User: The target is FMN reductase (NADH) RutF.

Target sequence: MNLTSDFRNAMAQLGSAITIITTDGPAGRFGFTASAVCSVTDSPPTLLVCMNRSSFAHAKFKENGVLCVNVLSGQHQNLSAIFANSQLRSEERFLHEQWLTLETGSPVLATAVASVDCTLSTSHEVGSHSVFYCEVRQIRHHQAGDGLVWFNRQFHTLSAQPYR

Starting binder sequence: SMTFYDALDEALREKGYPTKNRKILKMSLDLNPDGTATYHLTVSVEKDGKPVEVATDVTLPLQQ

Predicted complex (target, then binder):
């Protein structure tokens, strides 16, 4: 097993929150399931998102210049699988949920734990991927009892209520 | 290897429906223990000049 495979296996053990990242604008509406999201600073509120430069999504997000990070709960496990299917067109991905908009026009999942509406600022290339730095413009909160996590190549639900 | 839309078209043909200009109206899925996903679809197709809604399922590996 080479280093690339070892790296992928190691990262599969790093439990990650699952999000759906969305955009709309001149390049059209699109969304995909992602875990490569990180808080950078709160002064000003900034996050980063990593995208494969060869992906269909990369060009759309870069052209639109806006995105929303929709933080998922356990109820969204099937939705996350829909948005992870690279063969599904945008129209099919958005069929079954209520989608709102905030400042940027990026689709906002009405039931997301939180939605972080952003403009793309600067970016860097690292190998196959771009790191997009995103300035936060608006945030919407929704009360959910749990979060959705990807660990060991499986979905897991983490309750907000600790066991006794 | 079969794409999601190829698998859908095969499922429609097996039920005796045309596949030209089909439109997915509803979609949900179940994640299966074996690493596949089953998509439950309601699809509009044109048969004999009229729109017809067909319920069909497609099962594919979760990772394409």
């Amino acid at each position: 097993m080479n280093l690339t495979s070892d790296f992928r296996n190691a990262m599969a053990q790093l439990g990650s929150a699952i999000t759906i990242i969305t955009t709309d604008g001149p390049a059209g509406r699109f969304g995909f399931t992602a875990s490569a999201v990180c808080s950078v600073t709160d002064s000003p509120p900034t996050l980063l998102v990593c995208m494969n430069r060869s992906s269909f999504a990369h060009a759309k997000f870069k052209e639109n210049g806006v995105l929303c990070v929709n933080v998922l709960s356990g109820q969204h496990q099937n939705l996350s699988a829909i948005f992870a299917n690279s063969q599904l067109r945008s129209e099919e991905r958005f069929l079954h949920e209520q989608w709102l908009t905030l400042e940027t026009g990026s689709p906002v999942l009405a039931t997301a734990v939180a939605s972080v509406d952003c403009t793309l600022s600067t970016s860097h290339e690292v190998g196959s991927h771009s790191v997009f730095y995103c300035e936060v413009r608006q945030i919407r909160h929704h009360q959910a009892g749990d979060g959705l996590v990807w660990f060991n190549r499986q979905f897991h639900t983490l309750s907000a209520q600790p066991y006794r | 290897s079969m794409t999601f839309y190829d698998a859908l078209d095969e499922a429609l043909r097996e039920k005796g429906y045309p596949t030209k200009n089909r439109k997915i109206l509803k979609m949900s899925l179940d994640l299966n223990p074996d690493g596949t996903a089953t998509y439950h679809l309601t699809v509009s197709v044109e048969k004999d000049g009229k729109p017809v809604e067909v319920a069909t399922d497609v099962t594919l590996p979760l990772q394409q």

Reply: All structures and binding outcomes here are computer predictions, not measurements.

User: Does F4→E in the binder's first helix improve binding, or is it a liability?

Reply: It's a predicted liability. F4 rests against the target's Q87 and L88, and its backbone hydrogen-bonds to Q87. With glutamate, the binder has no reliable placement, perhaps because a charge suits the greasy L88 poorly. The starting design remains the running best.

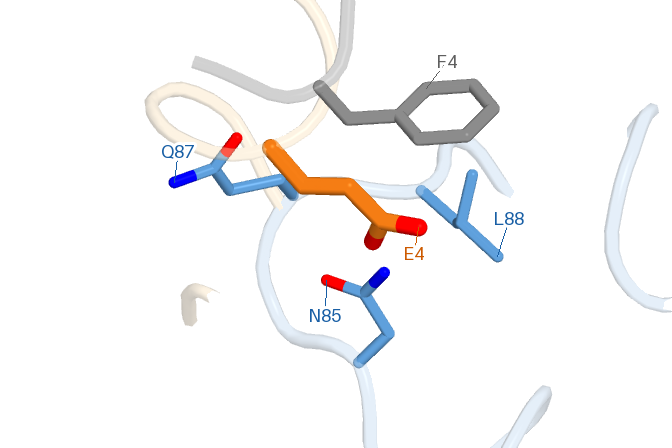
F4→E laid onto the earlier pose near target N85, Q87 and L88, with the old side chain gray, the new one orange and target residues blue. These views use one predicted model apiece and draw its polar contacts as dashes; only those that persist from model to model count as bonds in the text.

User: Is complex formation favoured or disfavoured by I24→N?

Reply: Disfavoured, by prediction. I24, on the binder's first strand, leans on the target's E92, and the variant finds no convincing fit. Isoleucine favours strands and can cover glutamate's carbon stem, while asparagine is probably poorer at both. I24 stays.

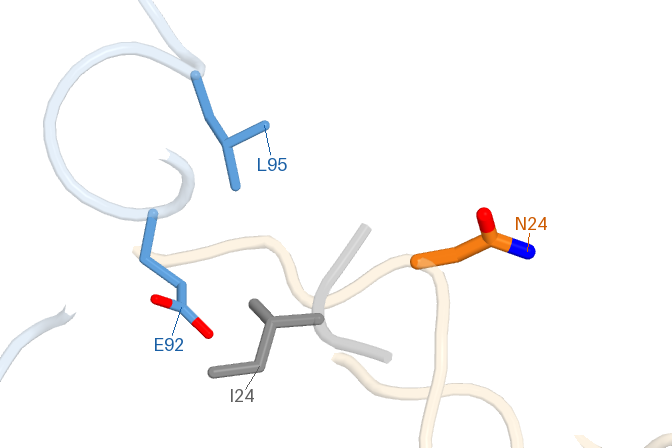
I24→N beside target E92 and L95.

User: Evaluate Y5→R/Y39→L: better binder, worse binder, or equivalent?

Reply: A worse binder, as modelled. Y5, in the first helix, lies against the target's R89 and E92, hydrogen-bonding to E92 and the R89 backbone. Y39, on the second strand, hydrogen-bonds to the target's N85. The variant's placement is uncertain and it is dropped. Arginine might repel R89 and leucine has no hydroxyl, but their effects can't be separated.

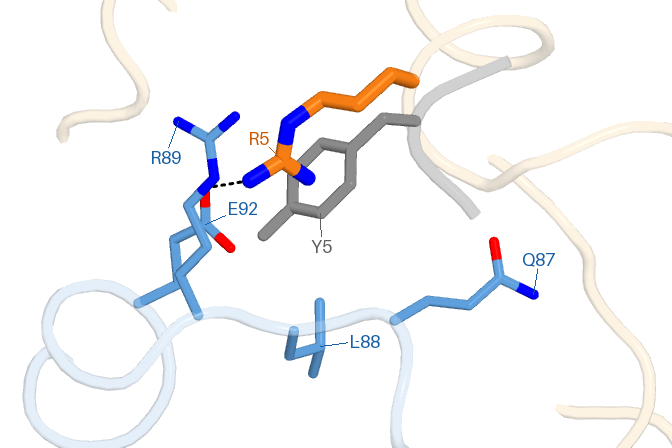
Y5→R near target Q87, L88, R89 and E92.

User: Does Y5→A/R22→Y/L29→F help binding or hurt it?

Reply: It is expected to hurt. Tyrosine removes the like-charge pairing of the binder's loop residue R22 with the target's R89, but alanine gives up the Y5 ring, and phenylalanine adds bulk where L29 meets the target's N78 and I82. No dependable complex emerges, the cause is unresolved, and none of these is kept.

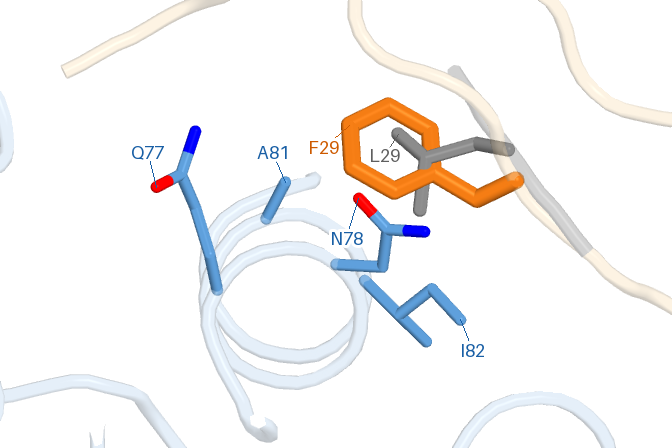
L29→F near target Q77, N78, A81 and I82.

User: Is the complex favoured by F4→G/I24→G?

Reply: It is computed to be disfavoured, so the running best stands. Glycine strips away the side chains that meet the target's Q87, L88 and E92, and may loosen the binder's helix and strand too. The variant has no settled position.

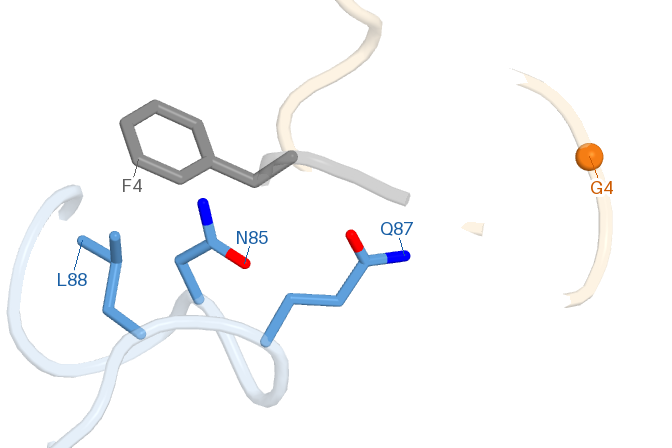
F4→G laid onto the earlier pose near target N85, Q87 and L88.

User: Evaluate K26→T/M27→H.

Reply: A worse binder in the prediction, and set aside. On the first strand, K26 lies along the target's H96, while M27 nestles among the target's I82, L88 and E92 and makes a backbone hydrogen bond to H96. Shortening one and making the other a polar ring leaves no trustworthy arrangement, though either could be responsible.

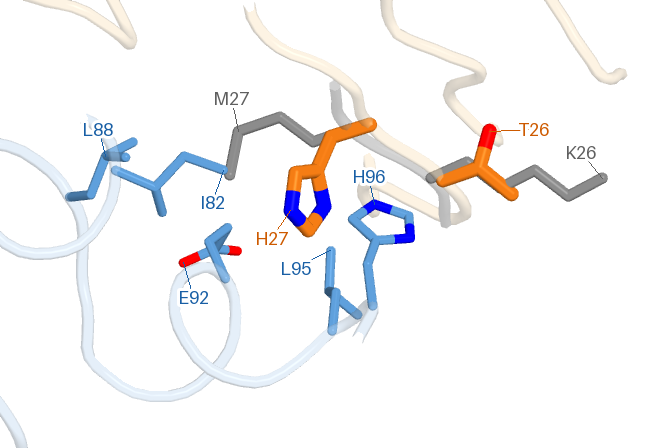
K26→T/M27→H laid onto the earlier pose near target I82, L88, E92, L95 and H96.

User: Is M27→Q an improvement or a liability?

Reply: A predicted liability. Glutamine has roughly methionine's reach, yet the binder no longer docks convincingly. This suggests that the target's I82 and L88 need a nonpolar partner, and that length is not enough. M27 stays.

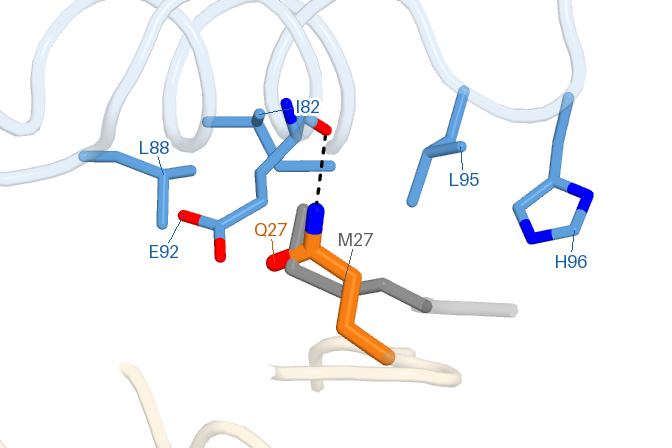
M27→Q among target I82, L88, E92, L95 and H96.

User: Is complex formation favoured or disfavoured by L29→F alone?

Reply: Disfavoured, as modelled. L29, on the first strand, fits against the target's N78 and I82, with a backbone hydrogen bond to N78. Phenylalanine is also hydrophobic but yields no reliable complex, so shape probably matters against this target helix. Leucine is retained.

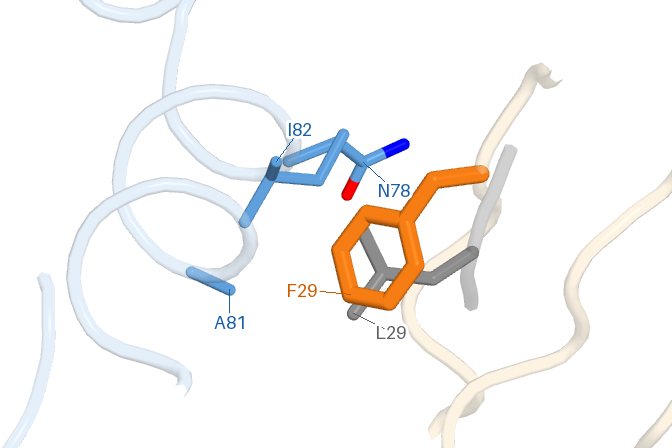
L29→F beside target N78, A81 and I82.

User: Evaluate F4→Q/M27→R: better, worse, or equivalent?

Reply: Worse, by prediction, and not kept. Both nonpolar side chains that meet the target's L88 become polar, and the binder's placement is uncertain. That agrees with the earlier steps at these positions, without showing which mutation costs more.

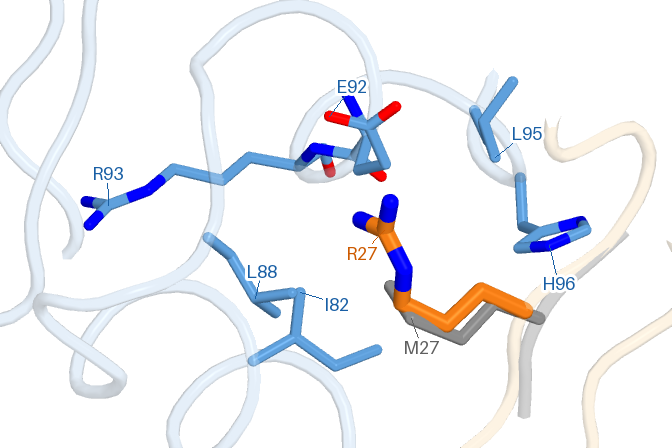
M27→R laid onto the earlier pose near target I82, L88, E92, R93, L95 and H96.

User: Does F4→M improve binding, or is it a liability?

Reply: It greatly improves predicted binding and becomes the running best. M4 keeps the contact with the target's L88 but loses those F4 makes with Q87. Elsewhere, the binder's L31 gains contact with the target's N78, and the backbone of its terminal Q64 hydrogen-bonds to the target's S86. A flexible nonpolar chain may let the binder settle better, though these contacts hardly explain so large a gain.

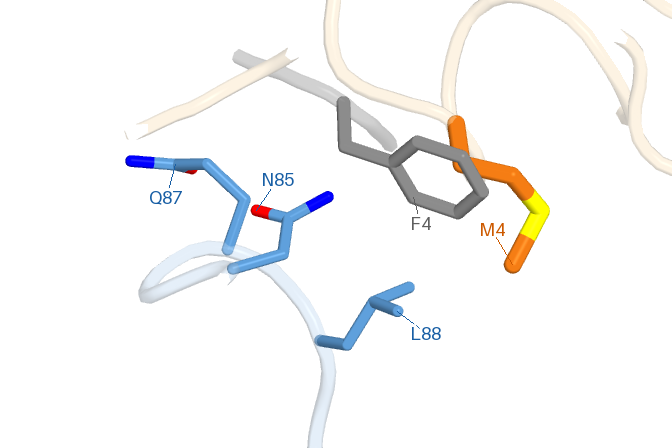
F4→M near target N85, Q87 and L88.

User: With M4 in place, is the complex favoured or disfavoured by M27→H?

Reply: Strongly disfavoured, as computed. In the running best, M27 touches the target's I82, E92 and L95, and with histidine no credible docking remains. As with glutamine, a polar group seems ill suited to this largely hydrophobic patch. M27 stays.

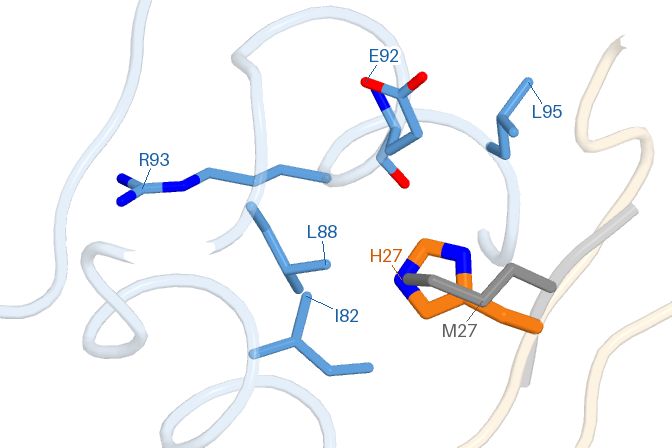
M27→H among target I82, L88, E92, R93 and L95.

User: Evaluate L60→T/Q63→E.

Reply: A worse binder, in the model. Position 60, on the third strand, has no lasting target contact with either side chain. In the binder's tail, Q63 only grazes the target's N85 and Q87, whereas E63 rests on Q87, and the bond from the Q64 backbone to the target's S86 disappears. That loss may be the cost, and the pair is dropped.

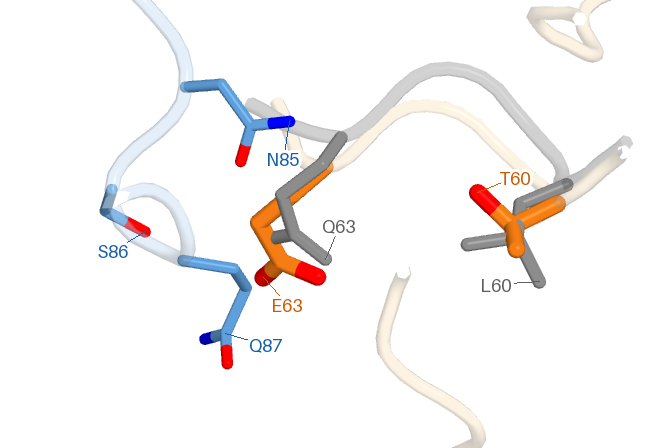
L60→T/Q63→E with target N85, S86 and Q87.

User: Does Y5→W improve binding, or is it a liability?

Reply: It's a large predicted liability, so Y5 stays. Tryptophan still lies against the target's R89 and E92, but loses L88 and trades tyrosine's hydrogen bonds to E92 and the R89 backbone for one to the Q87 backbone. The binder shifts too: M4 gains the target's Q87 as T3 loses it, and L31 leaves the target's N78 and gains F155. In this setting, the new contacts apparently don't repay the lost ones.

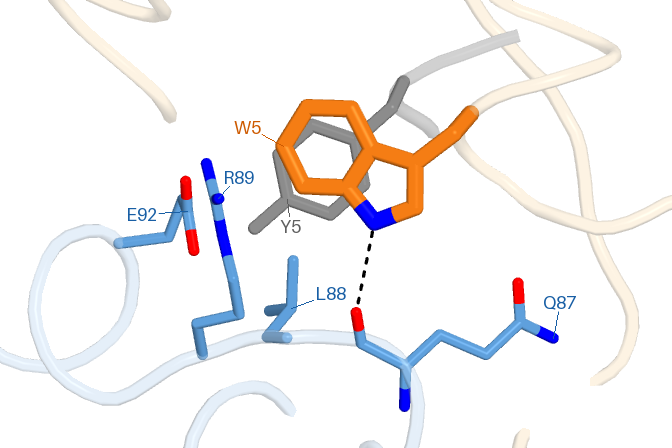
Y5→W near target Q87, L88, R89 and E92.

User: Is complex formation favoured or disfavoured by L29→N/Q64→L?

Reply: Strongly disfavoured, by prediction, and neither is kept. N29 preserves leucine's contacts with the target's N78 and I82 and adds a hydrogen bond to the N78 backbone. L64 gives up the bond to the target's S86 and reaches A84, W150 and F155, while the binder's Y5 slips off L88. A polar amide against I82 may be costly, but the contacts don't clearly explain the drop.

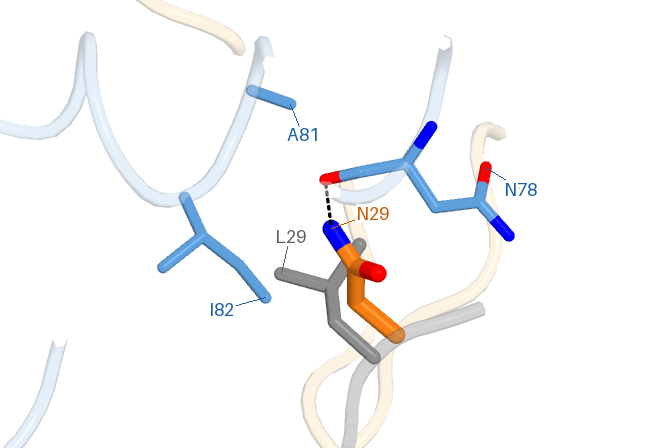
L29→N beside target N78, A81 and I82.

User: Evaluate Y5→W/Q63→E/Q64→M: better binder, worse binder, or equivalent?

Reply: A better binder, as predicted, and the new running best. W5 hydrogen-bonds to the target's Q87 backbone and leans on E92, giving up L88, R89 and tyrosine's hydrogen bonds. E63 now sits against the target's N85 and hydrogen-bonds to both the side chain and backbone of S86. M64 exchanges its backbone bond to S86 for the target's aromatic W150 and F155, good partners for methionine. The binder's M4 also gains Q87, K26 meets H96, and R22 moves away from the like-charged R89.

Y5→W fares badly alone and Q63→E is part of an earlier losing pair, so the gain seems to depend on the combination.

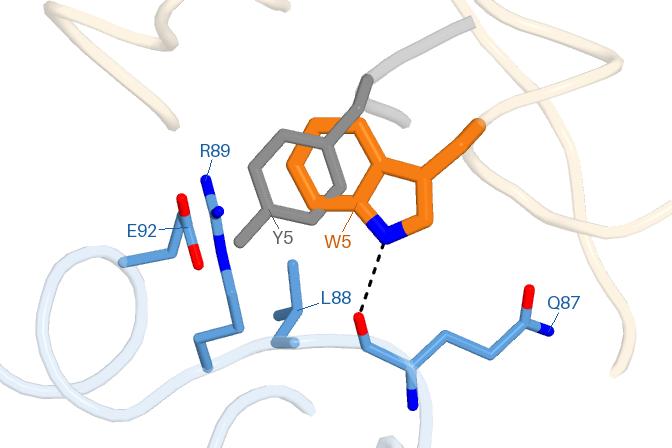
Y5→W, as part of the combined variant, near target Q87, L88, R89 and E92.

User: Does W5→A/K26→R/M64→Q improve binding, or is it a liability?

Reply: It's a major liability in the prediction, and the running best stands. Alanine removes the ring that meets the target's Q87 and E92, arginine alters the side chain along H96, and glutamine replaces the nonpolar partner of W150 and F155. The binder has no dependable placement, and no single mutation can be blamed.

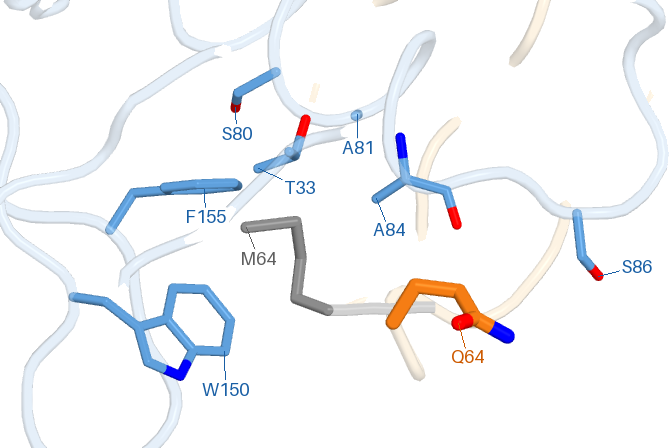
M64→Q near target T33, S80, A81, A84, S86, W150 and F155.

User: Is complex formation favoured or disfavoured by A7→K/L60→T?

Reply: Favoured, as computed, and both mutations join the running best. Position 7, in the first helix, makes no sustained target contact before or after, and position 60 only brushes the target's N85 either way. The contacts don't explain the gain, which may come from the binder's own fold or surface.

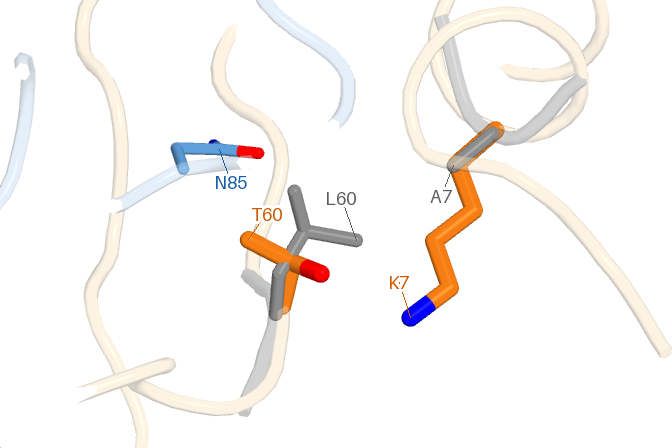
A7→K/L60→T with target N85.

User: Evaluate M4→H/K23→Y/K26→A.

Reply: A much worse binder, by prediction, and not kept. H4 still touches the target's Q87 but loses L88 and the backbone hydrogen bond to Q87. On the first strand, position 23 skims the target's E91 with either side chain, while A26 loses H96 and only grazes L95. The losses at 4 and 26 are plausible causes, though neither is isolated.

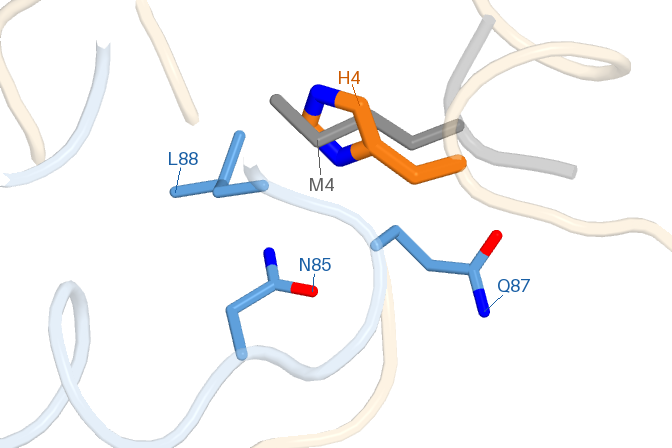
M4→H near target N85, Q87 and L88.

User: Which design is best overall?

Reply: The one carrying F4→M/Y5→W/A7→K/L60→T/Q63→E/Q64→M. It is predicted to bind far better than the start, with a confidently modelled interface.

Final sequence: SMTMWDKLDEALREKGYPTKNRKILKMSLDLNPDGTATYHLTVSVEKDGKPVEVATDVTTPLEM

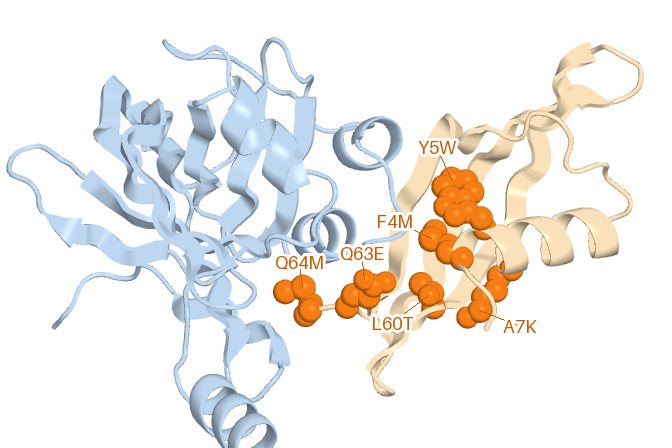
The whole final complex, with the target pale blue, the binder pale orange and side chains that differ from the start as orange spheres.

User: What does this target want from a binder?

Reply: The predictions favour nonpolar side chains of suitable shape around the target's I82 and L88: methionine at binder positions 4 and 27, and leucine at 29. The first strand also supplies backbone hydrogen bonds to the target's H96 and N78, with I24 against E92, K26 along H96, and L31 against Q77 and F155. Y39 hydrogen-bonds to the target's N85, though it is never tested alone.

Position 5 appears to suit an aromatic ring beside the target's E92, with tryptophan favoured only alongside the altered tail. In that tail, L62 touches the target's A81, E63 hydrogen-bonds to S86, and M64 lies against T33, W150 and F155.

The predictions argue against polar or charged replacements at 4 and 27, asparagine at 24, phenylalanine at 29, and combinations that cut interface side chains down to glycine or alanine. They also caution against judging by added contacts, since a variant can gain a hydrogen bond and still be predicted to bind much worse.